The target is a TfoX N-terminal domain-containing protein from Actinomycetes: MVTEDERRVADASRERLAGLAGPFLSRPGVTWGRMFSTEGLGVRGKIFAVVTHVGDLMAKVPEARADELVADGKVTRMIMRGREMREWVVSPADADDAAWIALLDESYAYLDAITPGG

The starting binder is a nanobody: QVQLVESGGGLVQAGGSLRLSCAASGRIFSIFNMGWYRQAPGKQRELVAAIYYSGLTDYGDFVKGRFTISRGNAKNTVYLQMNSLSVEDTAVYYCAALIIEPPEGGGRKPKFSFYWGQGTQVTVSS

A model of the two together, with the target as the first chain:
């Protein structure tokens, strides 16, 4: 079960992401979504970054870039039920705002470029 | 398309039990989060139970240990075991999931989207 401390960290992280999200939400096609204590940003229906139920920032980047970030020790690879996700990385809740902003920018740019526009 | 299909709802006496099932079908690479919301007449939809990608679970405060969410042996299925039901549990119960879909043919990229089931009625009689 999710602990009270994990809920507090997740609540703080969601508020933190909301405070950073303004510049992204002003861009065409960018939206905010939430389900099951998971909140985040999408562009034209494709989620590119979320705060998880434990307060970490999960973001989509190209696989080669994920390899670099993981090798640098800045993020870990997202693991879902024992399988590594090629294009999803996790930045911890205690990473600074500059790290989160950089990851959000990179993920947005990737998803915007690969998502067909209207 | 991804679909969520609920089953197991119905009429039950107060103090009784029900087990709800939800199966996700369609083009699914992975399920990020899955679980249940409910909505009683005149009330807002509220969280009942969630199971996260990590295996951790979460419950609405009103559950008070009476309900248990679990994954089925079959991929993409969750169950909600509901015990000690009272008339206050009468509601439509909706399966919901946050799902990663595989790439579409023709070079399209996978997407990460929210899905809702159509709901199943649970009615608890005194």
């Amino acid at each position: 079960m999710v602990t009270e401390d994990e809920r507090r960290v997740a609540d703080a992280s969601r508020e933190r992401l909301a405070g950073l999200a303004g510049p992204f939400l002003s861009r065409p096609g960018v939206t905010w979504g939430r389900m099951f204590s998971t909140e985040g940003l999408g562009v034209r229906g494709k989620i590119f970054a979320v705060v998880t139920h434990v307060g970490d920032l999960m973001a989509k980047v190209p696989e080669a870039r994920a390899d670099e970030l993981v090798a640098d020790g800045k993020v870990t690879r997202m693991i879902m039920r024992g399988r590594e996700m090629r294009e999803w990385v996790v930045s911890p809740a205690d990473a600074d705002d500059a790290a989160w902003i950089a990851l959000l920018d990179e993920s947005y740019a990737y998803l915007d470029a690969i998502t067909p526009g209207g | 398309q991804v679909q969520l299909v609920e089953s197991g709802g119905g009429l039950v006496q107060a103090g009784g039990s029900l087990r709800l099932s939800c199966a996700a079908s369609g083009r699914i690479f992975s399920i990020f989060n899955m679980g249940w919301y409910r909505q009683a007449p005149g009330k807002q939809r509220e969280l009942v139970a969630a199971i996260y990608y990590s295996g951790l679970t979460d419950y609405g405060d009103f559950v008070k240990g009476r309900f248990t969410i679990s994954r089925g042996n079959a991929k993409n299925t969750v169950y909600l075991q509901m015990n000690s039901l009272s008339v206050e549990d009468t509601a439509v119960y909706y399966c919901a999931a946050l799902i990663i879909e595989p790439p579409e043919g023709g070079g399209r990229k996978p997407k990460f989207s929210f899905y809702w089931g159509q709901g199943t009625q649970v009615t608890v009689s005194s």

The site centres on the target's Met35 and Phe36, which meet the nanobody's framework and CDR loops. CDR1 and CDR2 cover a neighbouring patch around target His53, Met78 and Met80, while CDR3 reaches target Ile47 and Trp88. Numbering runs sequentially along each chain, not by an antibody scheme. All structures and binding effects here are computed, not measured, and may be mistaken.

The first mutant combines Phe32Leu, Thr57Ile and Phe114Leu. In the starting binder, Phe32 lies against target Thr38, Met58, Met78 and Met80, Thr57 pairs its backbone with target Val2, and Phe114 covers target Gly33 to Met35 and Ile47. The mutant ranks lower, and no reliable pose emerges. Losing aromatic packing may be responsible, but the mutations cannot be separated.

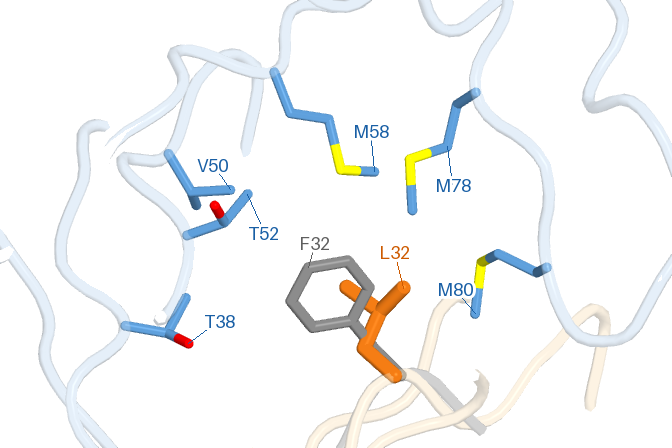
Phe32Leu is overlaid on the earlier pose near target Met58, Met78 and Met80, with the old side chain gray, the new one orange and target residues blue. These views use one predicted model apiece and draw its polar contacts as dashes; only those that persist from model to model count as bonds in the text.

Asn33Ile replaces a CDR1 residue that touches target Phe36 and hydrogen-bonds to target Thr38. It ranks below the start. Its placement is uncertain, but isoleucine's side chain cannot make that hydrogen bond, which suggests the position needs a polar group.

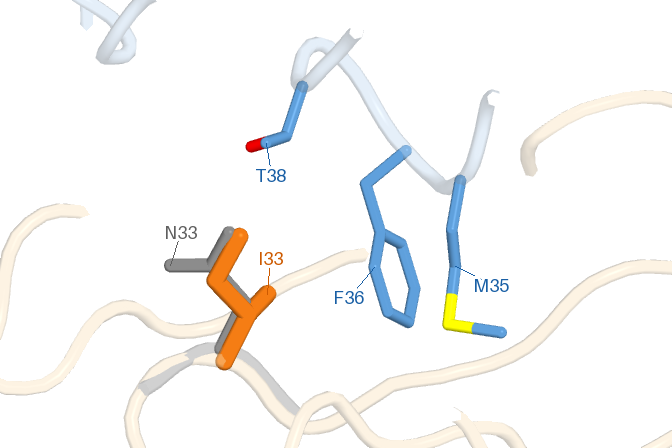
Asn33Ile is shown with target Met35, Phe36 and Thr38.

Tyr53Arg changes a CDR2 ring resting on target Thr52, His53, Met78 and Met80. This mutant also ranks lower. There is no dependable model of its contacts, though a long, charged side chain plausibly suits the methionine patch poorly.

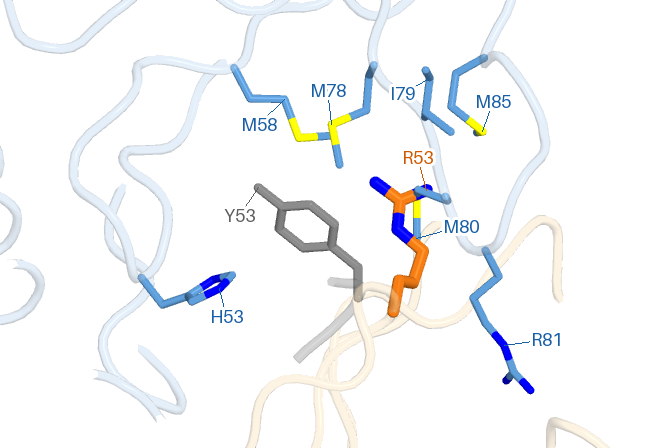
Tyr53Arg is overlaid on the earlier pose beside target His53, Met78, Met80 and Arg81.

Ser54Asp alters a CDR2 residue that hydrogen-bonds to target His53. The mutant ranks far higher and becomes the running best. Aspartate keeps the bond, and its carboxylate may be a better partner for the histidine. Nearby, binder Asn33 gains a hydrogen bond to the backbone of target Met35, and binder Tyr52 shifts its bond from the backbone of target Phe36 to that of Ser37, so some of the benefit may be indirect.

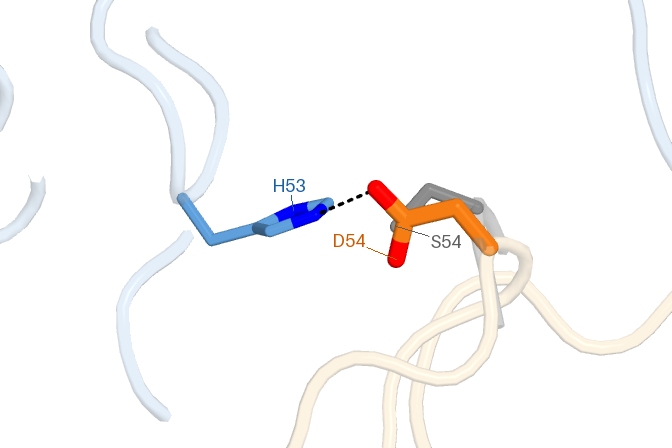
Ser54Asp is shown with target His53.

Lys111Asp and Phe112Ala come together in CDR3. Lys111 has no stable partner, while Phe112 sits against target Ile47, Met58 and Trp88. The pair ranks higher and is carried forward. Asp111 forms a salt bridge with target Lys60, and Ala112 still touches target Ile47 and Trp88 while pairing its backbone with Ile47. Binder Glu101 also gains a salt bridge to target Lys46. Better charge matching, a closer backbone approach or both could explain the gain.

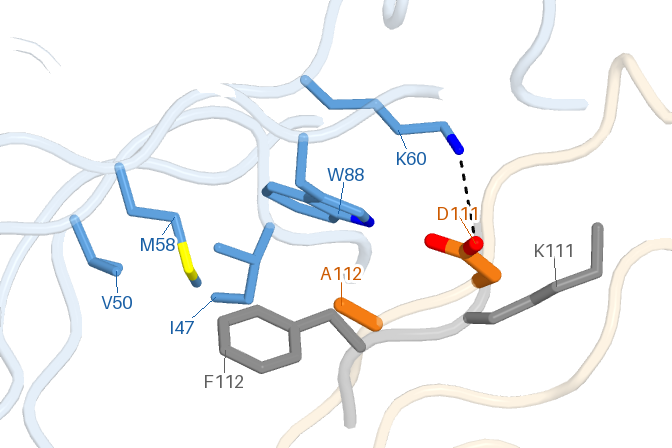
Phe112Ala and Lys111Asp appear with target Ile47, Met58, Lys60 and Trp88.

The next mutant pairs Phe32Leu with Asn33Glu. Phe32 spans target Thr38, Thr52, Met58, Met78 and Met80, and Asn33 bonds to target Thr38 and the Met35 backbone. The ranking is about the same, so neither is kept. Leucine reaches only target Met58 and Met80, while glutamate preserves the Thr38 hydrogen bond, perhaps why it is tolerated where isoleucine is not.

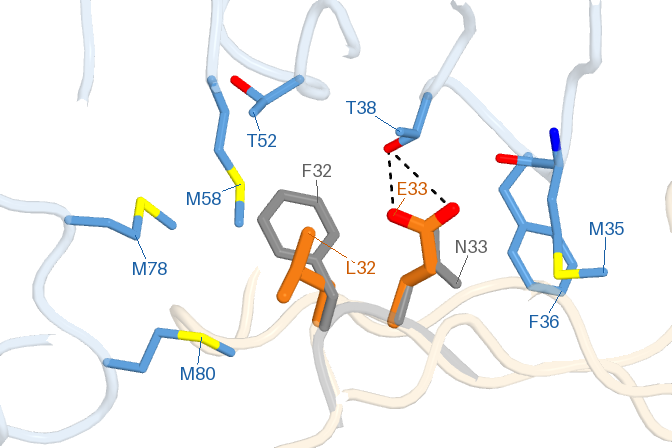
Phe32Leu and Asn33Glu appear with target Phe36, Thr38, Met58 and Met80.

Phe29Gln, Pro110Glu and Tyr115Phe are tried together. Phe29 contacts target Arg83 and Met85, Pro110 lies against target Lys46, Ile114 and Thr115, and Tyr115 only grazes target Met35. Ranking higher, this mutant becomes the running best. Glu110 lies along target Met85, Arg86 and Trp88, hydrogen-bonding to the backbone of target Arg86 and Glu87 and, through its own backbone, to Trp88. Gln29 and Phe115 make little contact, and binder Asp111 loses its bridge to target Lys60. The new hydrogen bonds are a possible cause, but no mutation is tested alone.

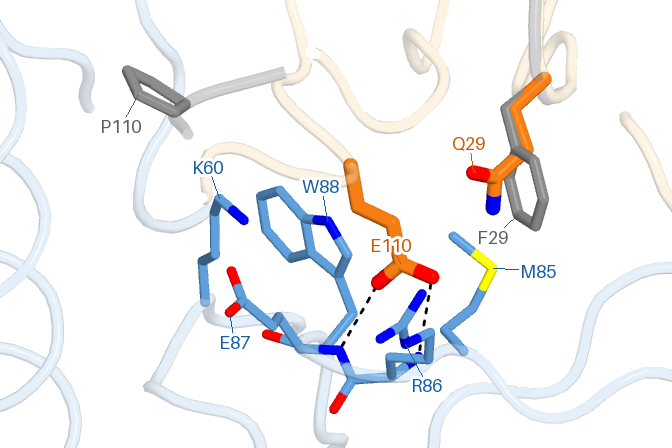
Pro110Glu and Phe29Gln appear near target Met85 to Trp88, with the old binder overlaid on the new pose.

Ala112Trp enlarges the residue that touches target Ile47 and Trp88 and shares a backbone bond with Ile47. It ranks lower than the running best. Tryptophan adds contact with target Val50 and Met58, but the backbone bond disappears, as does the bridge from binder Glu101 to target Lys46. Bulk here probably holds CDR3 away from the target strand, and the original phenylalanine lacks that backbone bond too.

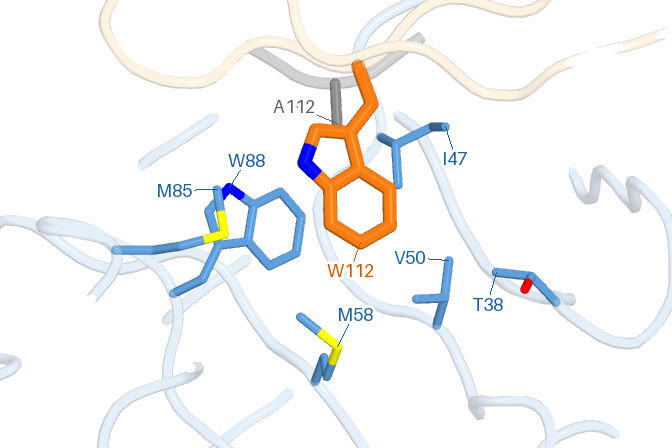
Ala112Trp is shown among target Ile47, Val50, Met58 and Trp88.

Asn33Asp puts a charge on the residue that touches target Phe36 and bonds to target Thr38 and the Met35 backbone. The rank hardly moves, and asparagine stays. Aspartate retains the Phe36 contact and Thr38 bond but drops the Met35 bond, which therefore seems dispensable.

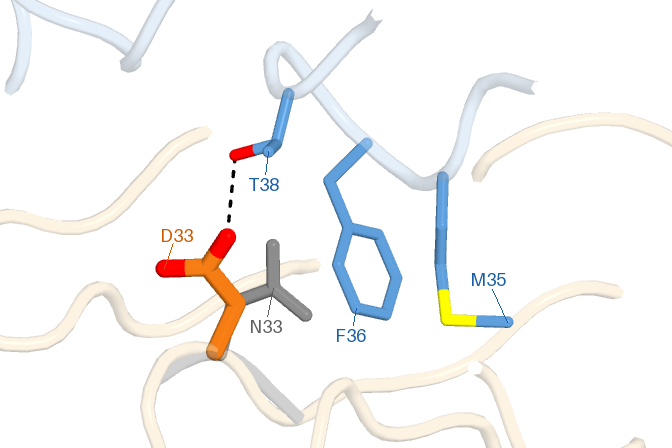
Asn33Asp is shown with target Met35, Phe36 and Thr38.

Another mutant carries Gly35Glu, Tyr53Trp and Thr57Ser. Gly35 scarcely reaches target Phe36, Tyr53 covers target His53, Met78 and Met80, and Thr57 pairs with the backbone of target Val2. The combination ranks lower. Trp53 and Ser57 preserve those contacts, while Glu35 presses on target Met35 and binder Asn33 loses its hold on target Met35 and Phe36. Crowding this hydrophobic loop with a carboxylate is a plausible cause, though the other mutations may contribute.

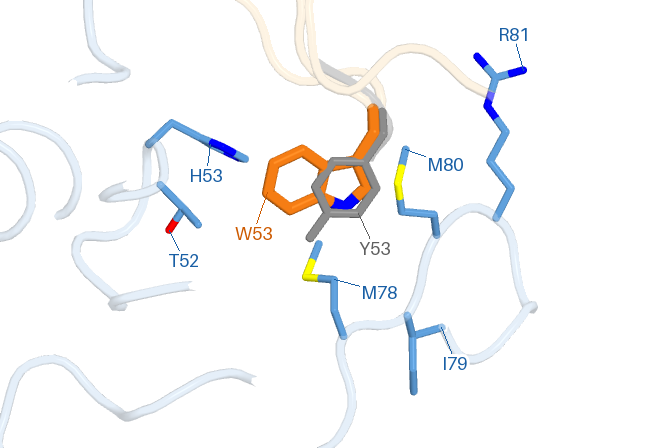
Tyr53Trp is shown with target Thr52, His53, Met78 and Met80.

Phe32Leu, Tyr53Ser and Lys109Asp change both rings on the target's Met78 and Met80, along with a lysine that forms salt bridges with target Glu63 and Glu87. The mutant ranks about level with the running best and is not kept. Both smaller side chains cover less surface but still reach target Met80. Asp109 trades its predecessor's bridges for one with target Arg86, which also gains bonds from binder Gln29 and Glu110. These may offset the lost packing.

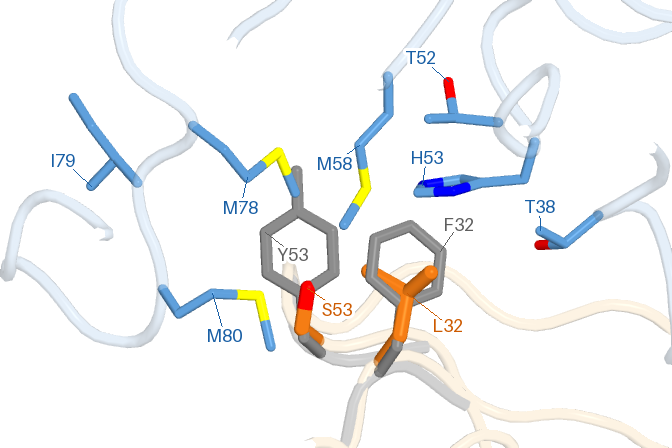
Phe32Leu and Tyr53Ser appear with target His53, Met58, Met78 and Met80.

Ser30Lys, Ala97Asp and Phe114Tyr come next. Ser30 touches target Met80, Ala97 brushes target Met35 and Phe36, and Phe114 lies over target Gly33 to Met35 and Ile47. This mutant ranks far lower and cannot be placed reliably on the target. A buried charge at binder position 97 could be costly, but so could the long lysine or the added hydroxyl.

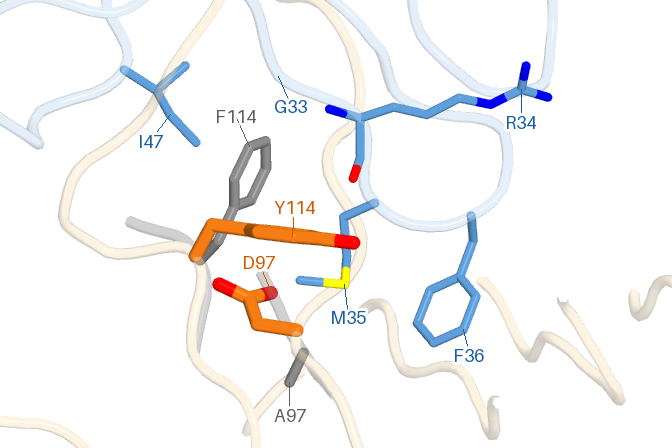
Phe114Tyr and Ala97Asp are overlaid on the earlier pose near target Gly33 to Phe36 and Ile47.

Phe32Leu is then combined with Glu110Pro. Phe32 spreads across the methionine patch, and Glu110 bonds to the target's Arg86 to Trp88 stretch. The ranking is essentially unchanged, and the running best stands. Leucine again keeps target Met58 and Met80, proline returns to target Lys46, Ile114 and Thr115, and binder Asp111 regains target Lys60. CDR3 seems to have alternative workable arrangements, which cautions against crediting Glu110 alone for the earlier gain.

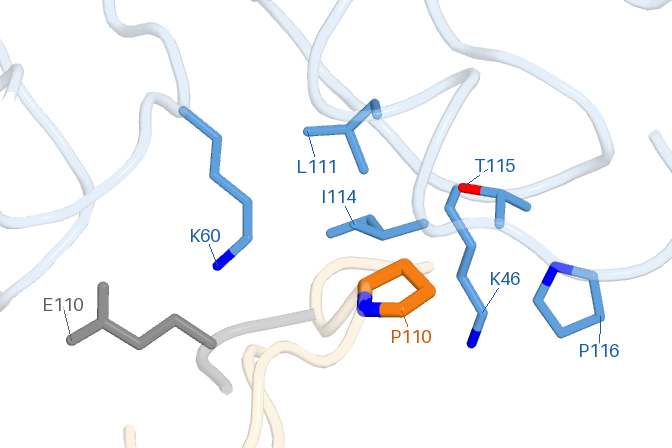
Glu110Pro appears near target Lys46, Ile114 and Thr115, with the old binder overlaid on the new pose.

Pro103Glu replaces a CDR3 residue that only skims target Arg86. It ranks about the same and is not adopted. Glutamate forms a salt bridge with that arginine, which may be too exposed to water to add much.

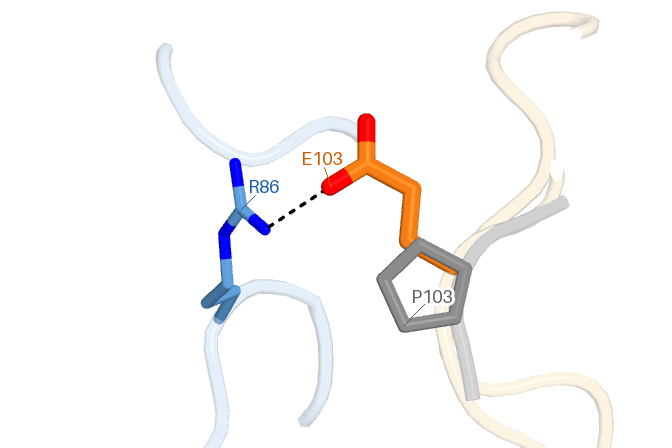
Pro103Glu is shown with target Arg86.

Arg108Leu and Asp111Gln remove charges from CDR3. Arg108 hydrogen-bonds to target Thr115 and the Ile114 backbone, while Asp111 now forms a salt bridge with target Lys46. With no clear change in rank, the running best stays. Leu108 still touches target Ile114 and Gln111 target Lys46, so the lost polar bonds appear to matter little overall.

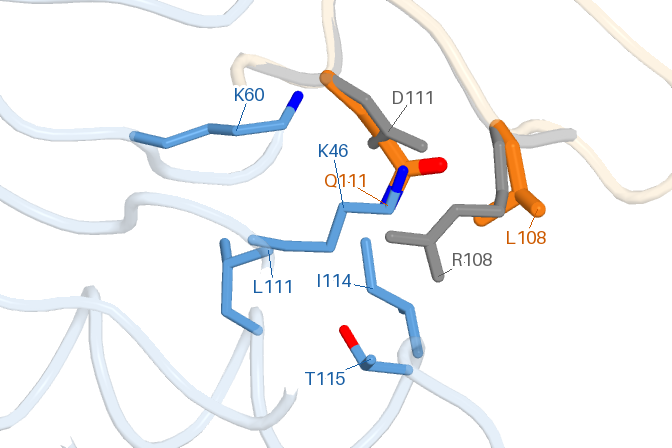
Asp111Gln and Arg108Leu appear with target Lys46, Lys60, Ile114 and Thr115.

The best design overall carries Phe29Gln, Ser54Asp, Pro110Glu, Lys111Asp, Phe112Ala and Tyr115Phe. It ranks far higher than the start, and its interface is predicted with confidence.

Its sequence is: QVQLVESGGGLVQAGGSLRLSCAASGRIQSIFNMGWYRQAPGKQRELVAAIYYDGLTDYGDFVKGRFTISRGNAKNTVYLQMNSLSVEDTAVYYCAALIIEPPEGGGRKEDASFFWGQGTQVTVSS

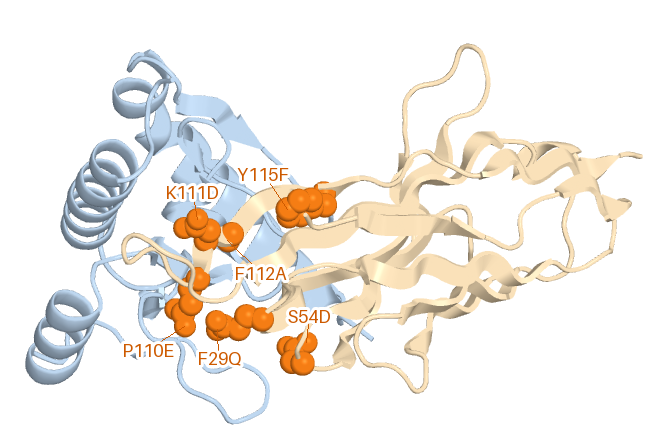
The whole final complex shows the target in pale blue and the binder in pale orange, with side chains that differ from the start as orange spheres.

The predictions favor a binder that surrounds target Met35 and Phe36 with hydrophobic and aromatic side chains, here Tyr37, Leu47, Ala50, Tyr52, Ala96, Phe114 and Trp116. Beside them, binder position 33 needs a hydrogen-bond partner for target Thr38, such as asparagine or aspartate. Aspartate at binder position 54, facing target His53, is the best-supported single choice. Binder Phe32 and Tyr53 cover the methionine patch, although smaller uncharged residues are tolerated in some combinations. In CDR3, the predictions favor a small residue at 112 whose backbone can pair with target Ile47, while positions 103 and 108 to 111 accept varied chemistry.

The predictions argue against isoleucine at binder position 33, arginine at 53 and tryptophan at 112. Acids at 35 or 97 and replacements for Phe114 are also suspect, though they are seen only alongside other mutations. An extra salt bridge or broader packing does not by itself ensure better predicted binding.